# Nanobody design against a Cytophagales DUF2958 protein

A tryptophan on a strand is the most distinctive residue of this site on a DUF2958 domain-containing protein from Cytophagales. The site also takes in hydrophobic strand residues, several loops and acidic side chains. All structures and outcomes below were computed, and no effect on binding has been tested at the bench.

Target sequence: MSLLSKDQLAKLIENGKKIENGSDETVPPIVLLRLPNNPPSAWFLASVDPLNHDKAFGLIEIAGDRPELGYVSIKELEDLRGYKNQGVYHDVLYESADRLDINLYARMAKDYGQITLRFTERVTKEDLLKFKS

Starting nanobody (VHH): QVQLQESGGGLVQPGGSLRLSCAASGRISGLPIMSWFRQAPGKEREFVATAVWRGGSTFYADSVQGRFTVSRDNAKNTVYLQMNSLKPEDTAVYYCAIYAKDPSKFFSFYWGQGTQVTVSS

Predicted structure:
């Protein structure tokens, strides 16, 4: 069973092409994935490499460690297991969240200490004009 | 890069015990998730147990719950798998794996070479 739908993968590829072409368009994450462990882990994926669709880019928080931008293998995410032997799952709350550029989410996560969908105090009106889709 | 070395496998009778070790060396960034997997002949590799560094959380496959215990020694960068009440069905090559980032910020599994556990009369 694939972790990503065909539609999700297509959107990730489209974002990957924008980044590769040097576009200054916002690049919002497409999916927020979680592993149910304590401390929790999360992968907030924005793009895949257009030449290697297994190589994803996003904001990554592993076992309560400081969130940071980085890369993962989508196939390897399918091998992770957490609480009650559950695998990585989609966080449906992102479906109703603001579509912010991945770099703004990274700043918010640095401010808060975890990946968050809520604006932190340091997010300005100017940031929203620049980073909100 | 992270290097992993398993040890402690061997031949044991049903009902016996073994303790596997997985020593990690090299640069380890962040707080890793450390896991044990096993692969029996003719079968796919299966999850056995996970230890999360921060907070001490552990998780087990149903087939080993209550018989296997994972622990770690932070000073030695070593994870242990205590296997009690061993059954012939536990016969497999046991692999440790760590999910961590490299200096290029690529998060991936790093695998050991495996250690053979054989449970037989």
């Amino acid at each position: 069973m694939s972790l990503l739908s065909k539609d999700q993968l297509a959107k990730l590829i489209e974002n990957g092409k924008k980044i590769e072409n040097g576009s200054d368009e916002t690049v919002p994450p497409i999916v927020l994935l979680r592993l149910p462990n304590n401390p929790p882990s999360a992968w907030f994926l924005a793009s895949v490499d257009p030449l290697n669709h297994d190589k994803a880019f996003g904001l990554i928080e592993i076992a309560g460690d400081r969130p940071e931008l980085g890369y993962v293998s989508i196939k390897e995410l399918e091998d992770l297991r957490g609480y009650k032997n559950q695998g990585v799952y989609h966080d449906v709350l992102y479906e109703s969240a603001d579509r912010l550029d991945i770099n703004l989410y990274a700043r918010m996560a640095k401010d808060y200490g975890q990946i968050t969908l809520r604006f932190t105090e340091r997010v300005t009106k100017e940031d929203l004009l620049k980073f909100k889709s | 890069q992270v290097q992993l070395q398993e040890s402690g496998g061997g031949l044991v009778q049903p009902g016996g015990s073994l303790r596997l070790s997985c020593a990690a060396s090299g640069r380890i960034s962040g707080l890793p998730i450390m896991s044990w997997f096993r692969q029996a002949p003719g079968k796919e590799r299966e999850f056995v147990a996970t230890a999360v560094w921060r907070g001490g959380s552990t998780f087990y496959a149903d087939s080993v719950q209550g018989r296997f215990t994972v622990s770690r020694d932070n000073a030695k960068n070593t994870v242990y798998l205590q296997m009690n009440s061993l059954k012939p069905e536990d016969t497999a090559v046991y692999y440790c794996a760590i999910y961590a980032k490299d200096p290029s910020k690529f998060f991936s599994f790093y695998w050991g070479q495996g250690t053979q556990v054989t449970v037989s009369s």

Numbering runs sequentially along each chain and follows no antibody scheme. Substitutions were always in the nanobody, and the residues named as contact partners are the target's. In each round, a script altered the current lead, initially the starting nanobody, and the variant was compared with that lead.

## The CDR loops and the target's strands

Round 1 changed Val52 to Thr, Ser57 to Gly and Phe107 to Leu. In CDR2, Val52 had rested on Ala63 and Ser57 had hydrogen-bonded to the backbone of Asn38. Phe107, in CDR3, had lain against Ile60, Ile62, Glu68 and Val72 while pairing its backbone with that of Tyr71. The variant ranked lower and was dropped. It could not be placed reliably on the target, so the loss could not be traced to any one substitution.

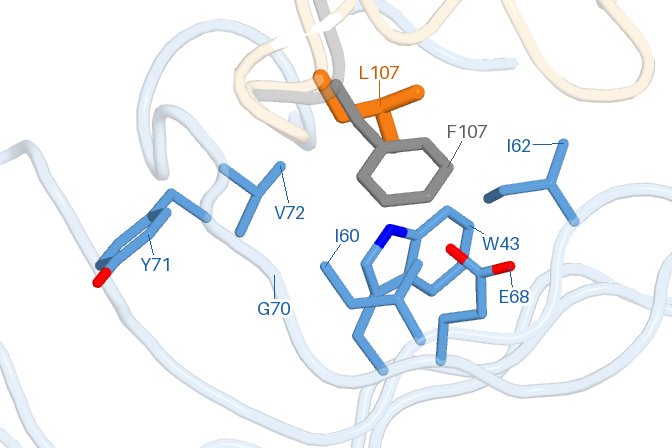
Phe107 to Leu near the target's Ile60, Ile62, Tyr71 and Val72, with the old side chain in gray, the new one in orange and target residues in blue. Here and below, any dashes link polar atoms that lie close in one sampled model; the text follows the consensus of the predictions, so the two can differ.

Round 2 combined Pro32 to Phe, Lys101 to Arg and Phe106 to His. Pro32, in CDR1, had made no lasting contact. In CDR3, Lys101 had formed a salt bridge with Glu68, and Phe106 had touched Lys55, Tyr71 and Val72. This design ranked higher and became the current lead. Phe32 reached Ile62 and Asp65, Arg101 kept the salt bridge, and His106 retained only Tyr71. The new ring against Ile62 was a plausible source of the gain, although its effect was not isolated.

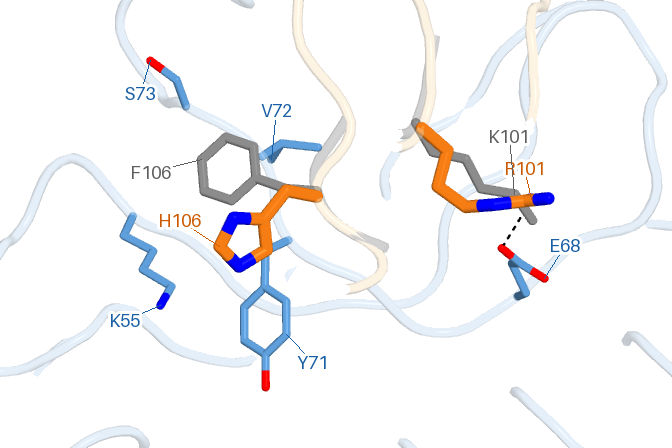
Phe106 to His and Lys101 to Arg, with the target's Lys55, Glu68, Tyr71 and Val72.

Round 3 made one substitution in CDR3, Tyr99 to Phe. The tyrosine had hydrogen-bonded to Trp43 and leaned on Ile62. The variant was expected to be a much weaker binder and was set aside. Phe99 still met Ile62, and the nanobody's Arg54 gained contact with Asp65, but the bond to Trp43 was gone. Since only a hydroxyl had been removed, that bond probably mattered greatly for a ring of this size.

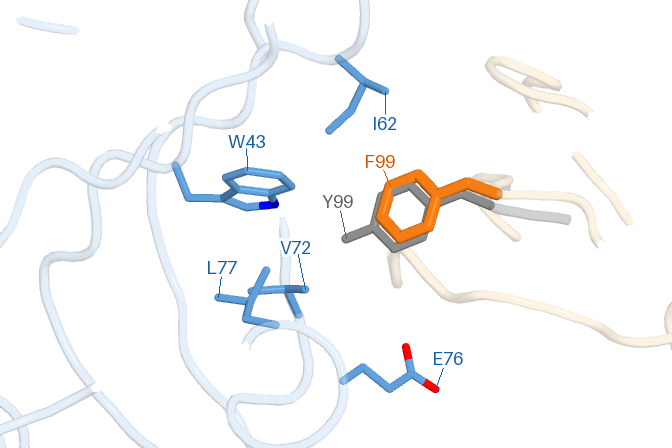
Tyr99 to Phe beside the target's Trp43, Ile62 and Val72.

In round 4, Gly55 to Thr accompanied Phe107 to Tyr. The CDR2 glycine had no regular partner, whereas Phe107 had covered Ile60, Ile62, Glu68 and Gly70 and paired with the Tyr71 backbone. The pair ranked better, and both were carried forward. Thr55 stayed clear of the target. Tyr107 kept both isoleucines and the backbone pairing, and touched Val72 instead of Glu68 and Gly70. Elsewhere, Val52 gained Pro39 and Arg101 lost its hold on Glu68. These shifts offered no clear explanation for the gain.

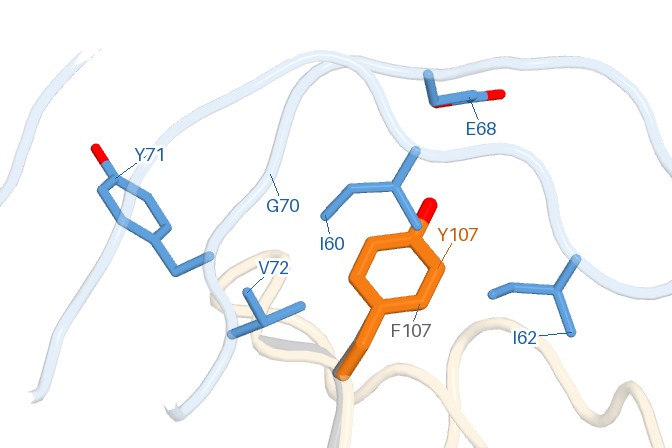
Phe107 to Tyr among the target's Ile60, Ile62, Glu68, Tyr71 and Val72.

## CDR3 from Trp43 to Glu76

Round 5 introduced Tyr99 to Glu, Ser104 to Met and Phe109 to Leu. Tyr99 had engaged Trp43 and Ile62, Ser104 had only grazed Tyr71, and Phe109 had touched Leu80 while its backbone bonded to Glu76. The result was far inferior by the score and was discarded. No dependable complex emerged. A carboxylate in the largely hydrophobic surroundings of position 99 was one likely cost.

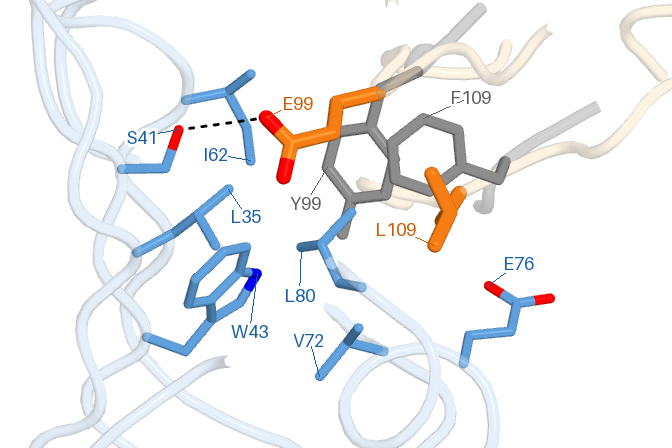
Tyr99 to Glu and Phe109 to Leu, with the target's Trp43, Ile62, Glu76 and Leu80.

Round 6 tried Ile33 to Pro, Ser104 to Ala and Tyr107 to Val. Ile33, in CDR1, had sat against Ile62 and Ala63, and Ser104 had brushed Tyr71. Tyr107 had spanned Ile60, Ile62 and Val72 and paired with the Tyr71 backbone. The variant ranked much lower, leaving the current lead in place. Its position on the target was uncertain. Proline may have distorted CDR1, or valine may have been too short to replace the ring.

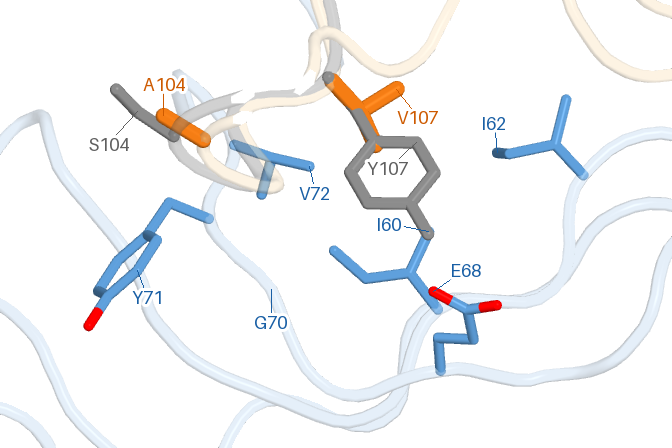
Tyr107 to Val and Ser104 to Ala near the target's Ile60, Ile62, Tyr71 and Val72.

Round 7 changed Arg54 to Lys, Tyr107 to His and Ser108 to Leu. Arg54, in CDR2, had bonded to the Gly64 backbone, Tyr107 had held the same strand contacts, and Ser108 had hydrogen-bonded to Glu76 on a helix. This combination ranked far worse and was not kept. Lys54 formed a salt bridge with Asp65, and Arg101 regained one with Glu68. His107 kept Ile60 and the backbone pairing and bonded to Glu68, but left Ile62 and Val72. Leu108 hardly reached Glu76. The added polar contacts apparently did not offset the losses.

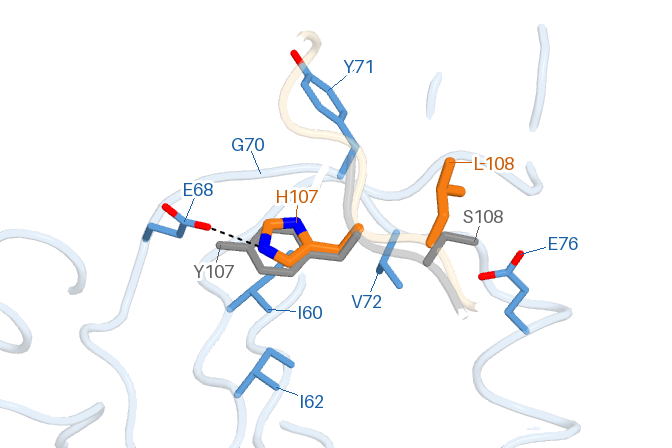
Tyr107 to His and Ser108 to Leu, with the target's Ile60, Glu68, Tyr71 and Glu76.

Round 8 tested Tyr99 to Trp alone, replacing the side chain that bonded to Trp43 and touched Ile62. The variant ranked about level with the current lead, which was retained. Trp99 lacked the hydrogen bond but spread across Ile62, Val72 and Leu80, while Tyr107 gave up Val72 and Phe109 gave up Leu80. Arg101 recovered its salt bridge with Glu68. The larger ring may have compensated for the missing bond through broader packing, which phenylalanine could not provide.

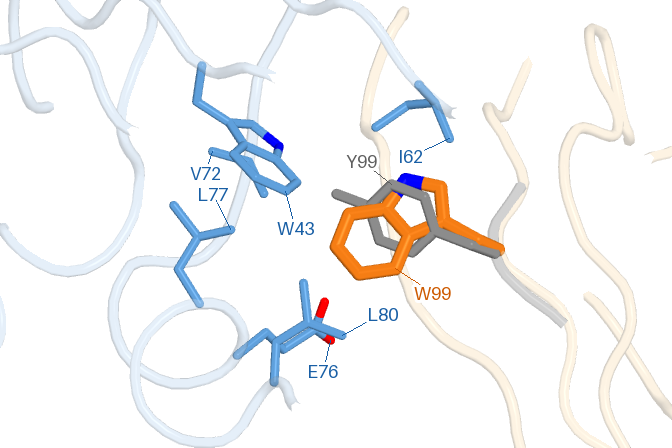
Tyr99 to Trp among the target's Trp43, Ile62, Val72 and Leu80.

## CDR1 and the Asp65 loop

In round 9, the only substitution was Gly30 to Arg, at a CDR1 position with no persistent contact. The design was expected to be a stronger binder and took over as the current lead. Arg30 lay against Asp65 and formed a salt bridge with it, although Tyr107 lost Val72. The long, positive side chain probably helped by reaching an acidic residue that glycine could not.

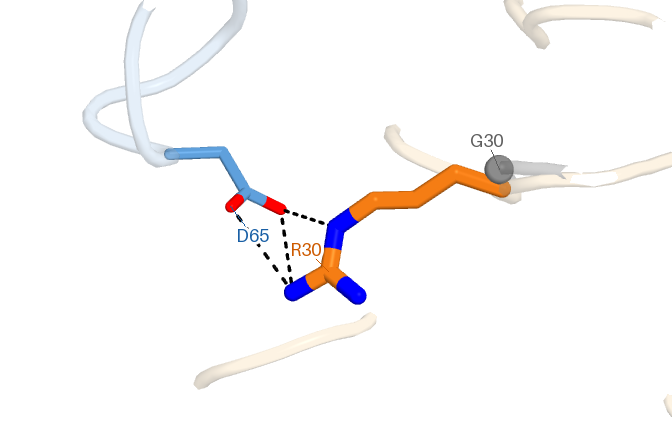
Gly30 to Arg beside the target's Asp65.

Round 10 paired Arg30 to Thr with Ser108 to Leu, at positions that had bonded to Asp65 and Glu76, respectively. It ranked worse and was abandoned. Each new side chain only skimmed its acidic partner, while Tyr107 recovered Val72. Losing the salt bridge, the hydrogen bond or both was the likely cause.

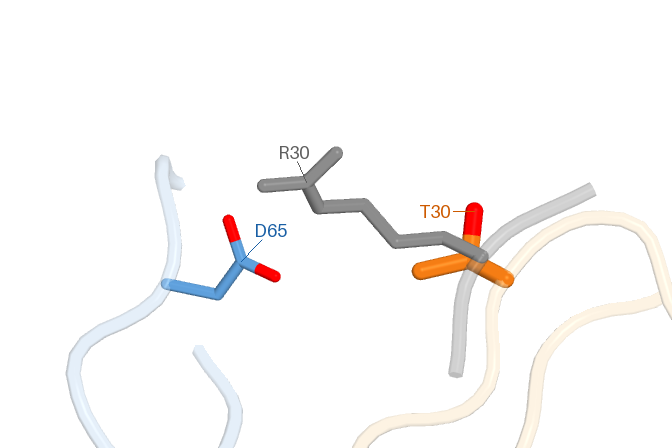
Arg30 to Thr next to the target's Asp65.

Round 11 changed Phe32 to Arg, replacing a ring that rested on Ile62 and Asp65. The variant ranked far lower, so phenylalanine stayed. Arg32 kept both contacts and added salt bridges with Asp65 and Glu68, and Arg30 also reached Glu68. However, Lys105 lost Glu68, the framework residue Phe47 lost Tyr83, and Phe59 in CDR2 lost Pro39. A charge against Ile62, crowded among other positive side chains, may have cost more than the salt bridges returned.

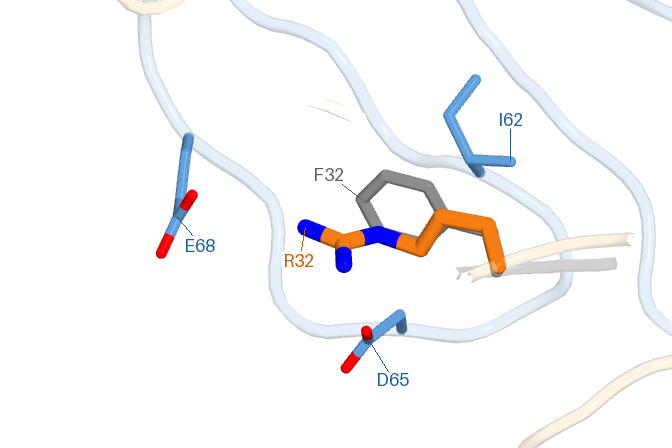
Phe32 to Arg, with the target's Ile62, Asp65 and Glu68.

Round 12 brought Arg30 to Asp and Phe32 to Met. The arginine had paired with Asp65, and the phenylalanine had touched Ile62 and Asp65. This variant was inferior by the score and was rejected. Met32 preserved the ring's contacts, but Asp30 had no stable partner, and Arg54 took over the salt bridge with Asp65. Ser108 also lost its bond to Glu76, and Phe59 left Tyr83. Repulsion between the aspartates was plausible, though methionine may have contributed to the loss.

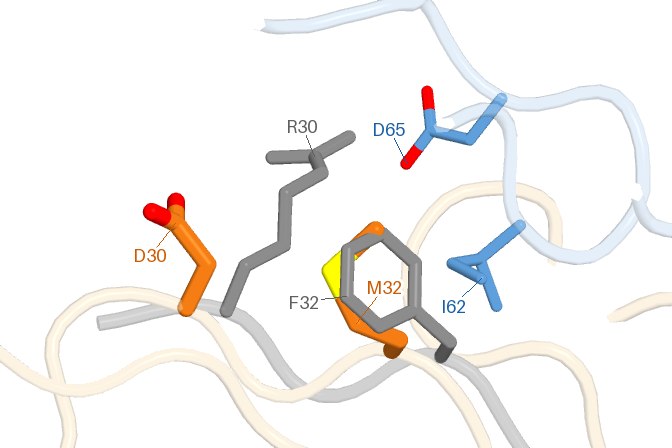
Phe32 to Met and Arg30 to Asp near the target's Ile62 and Asp65.

Round 13 applied Arg30 to Tyr and Ser108 to Glu, again replacing partners of Asp65 and Glu76. A weaker binder was expected, and neither substitution was kept. Tyr30 touched and hydrogen-bonded to Asp65, which also gained a salt bridge from Arg54. Glu108 made little contact with Glu76, and Ile33 lost Ala63. A neutral bond may have been a poor replacement for the Arg30 charge, and the glutamates may have repelled each other.

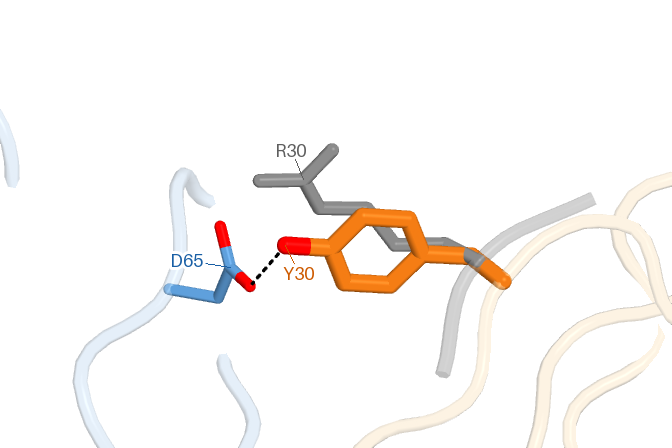
Arg30 to Tyr beside the target's Asp65.

## The central patch and its edges

Round 14 combined Arg30 to Gly, Tyr99 to Leu and Arg101 to Pro. Arg30 had bridged to Asp65, Tyr99 had engaged Trp43 and Ile62, and Arg101 had been only marginally in touch with Glu68. The design ranked much worse and went no further. No trustworthy binding arrangement was found. The salt bridge and the tyrosine had each mattered when tested alone, and proline may also have strained CDR3.

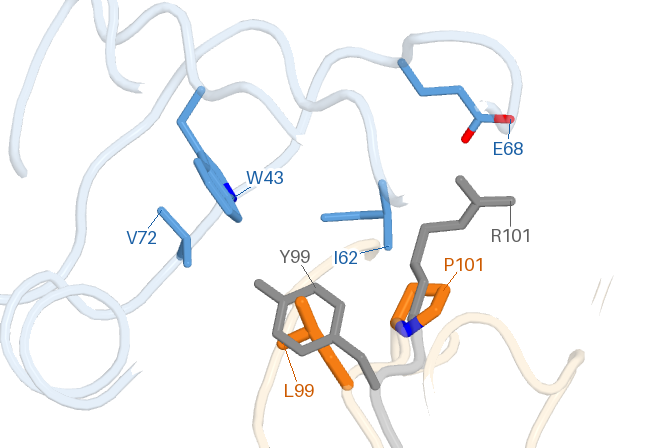
Tyr99 to Leu and Arg101 to Pro, with the target's Trp43, Ile62 and Glu68.

Round 15 joined Arg54 to Met with Tyr107 to His. Arg54 had bonded to the Gly64 backbone, and Tyr107 had covered Ile60 and Ile62 while pairing with the Tyr71 backbone. The ranking was essentially unchanged, and the current lead stood. Met54 touched Asp65. His107 lost Ile62 but kept Ile60 and the pairing, and its side chain also bonded to the Tyr71 backbone. Arg30 gained Arg66 and Glu68, while Lys105 lost Glu68. Histidine thus seemed tolerable, pointing to Leu108 or Lys54 as the likelier problem in round 7.

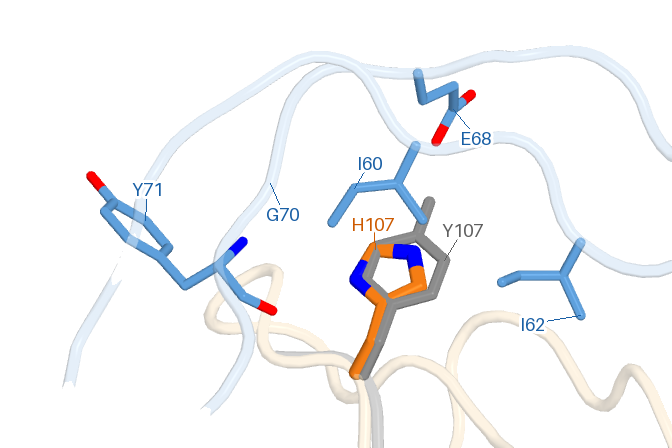
Tyr107 to His among the target's Ile60, Ile62, Glu68 and Tyr71.

Round 16 made Arg30 to Asn, Tyr107 to Asn and Ser108 to Tyr. The old residues had engaged, in order, Asp65, the isoleucines and Tyr71 backbone, and Glu76. The variant was expected to be a far weaker binder and was dropped. Asn30 made no sustained contact, and Tyr108 scarcely met Glu76. Asn107 kept Ile60 and bonded to the Tyr71 backbone but lost Ile62. These losses probably outweighed new contacts from Arg54 to Asp65 and from Tyr99 to Trp43.

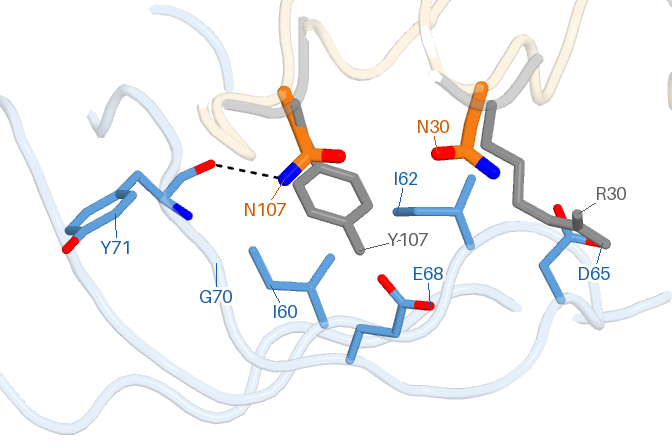
Tyr107 to Asn and Arg30 to Asn, with the target's Ile60, Ile62, Asp65 and Tyr71.

Round 17 changed Val52 to Ile and Phe109 to Arg. Val52 had rested on Pro39 and Ala63, and Phe109 on Leu80. The design ranked higher and replaced the current lead. Both new residues kept those partners. Arg30 added a salt bridge with Glu68 and a bond to the Arg66 backbone, Arg54 bridged to Asp65, and Lys105 lost Glu68. Fuller packing by isoleucine or added positive charge near an acidic surface could have helped, but the two were not separated.

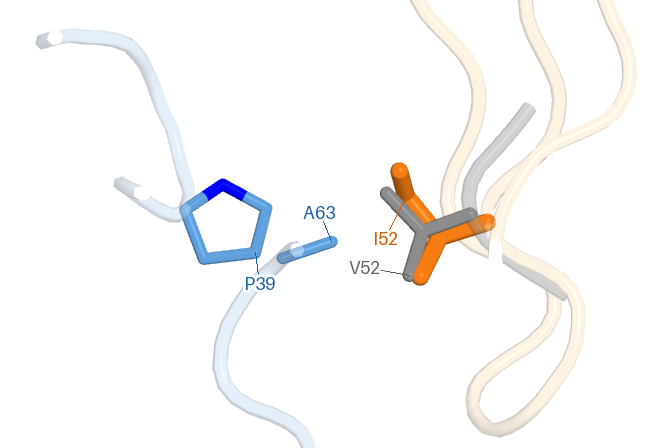
Val52 to Ile beside the target's Pro39 and Ala63.

## The whole interface

The round 17 design was the best overall, ranking far higher than the start, with a confidently predicted interface. It carried Arg30, Phe32, Ile52, Thr55, Arg101, His106, Tyr107 and Arg109.

Final nanobody: QVQLQESGGGLVQPGGSLRLSCAASGRISRLFIMSWFRQAPGKEREFVATAIWRTGSTFYADSVQGRFTVSRDNAKNTVYLQMNSLKPEDTAVYYCAIYARDPSKHYSRYWGQGTQVTVSS

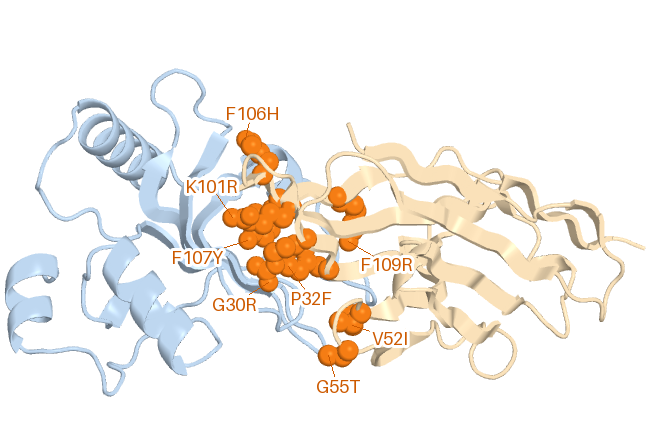
The whole final complex, with the target in pale blue, the nanobody in pale orange and side chains that differ from the start as orange spheres.

The predictions favored a hydrophobic center on the target's Ile62, covered by the nanobody's Phe32, Ile33, Tyr99 and Tyr107. Position 99 needed tyrosine to bond with Trp43, or tryptophan to pack more widely. Position 107 suited an aromatic ring against Ile60, with its backbone paired to Tyr71.

Around that center, the models favored Arg30 facing the target's Asp65 and Glu68, supported by Arg54 and Arg101. Ser108 suited Glu76, and every variant with a larger residue there ranked lower, though always alongside other substitutions. Isoleucine at 52 fitted against Pro39 and Ala63, and arginine at 109 was accommodated beside Leu80.

The clearest things to avoid, by these predictions, were phenylalanine at 99, arginine at 32 and giving up the arginine at 30. Evidence against non-aromatic residues at 99 and 107, or acids facing Asp65 and Glu76, came only from combined substitutions. Added positive charge was favored where it reached an acid from the edge, but not where it displaced a ring from Ile62.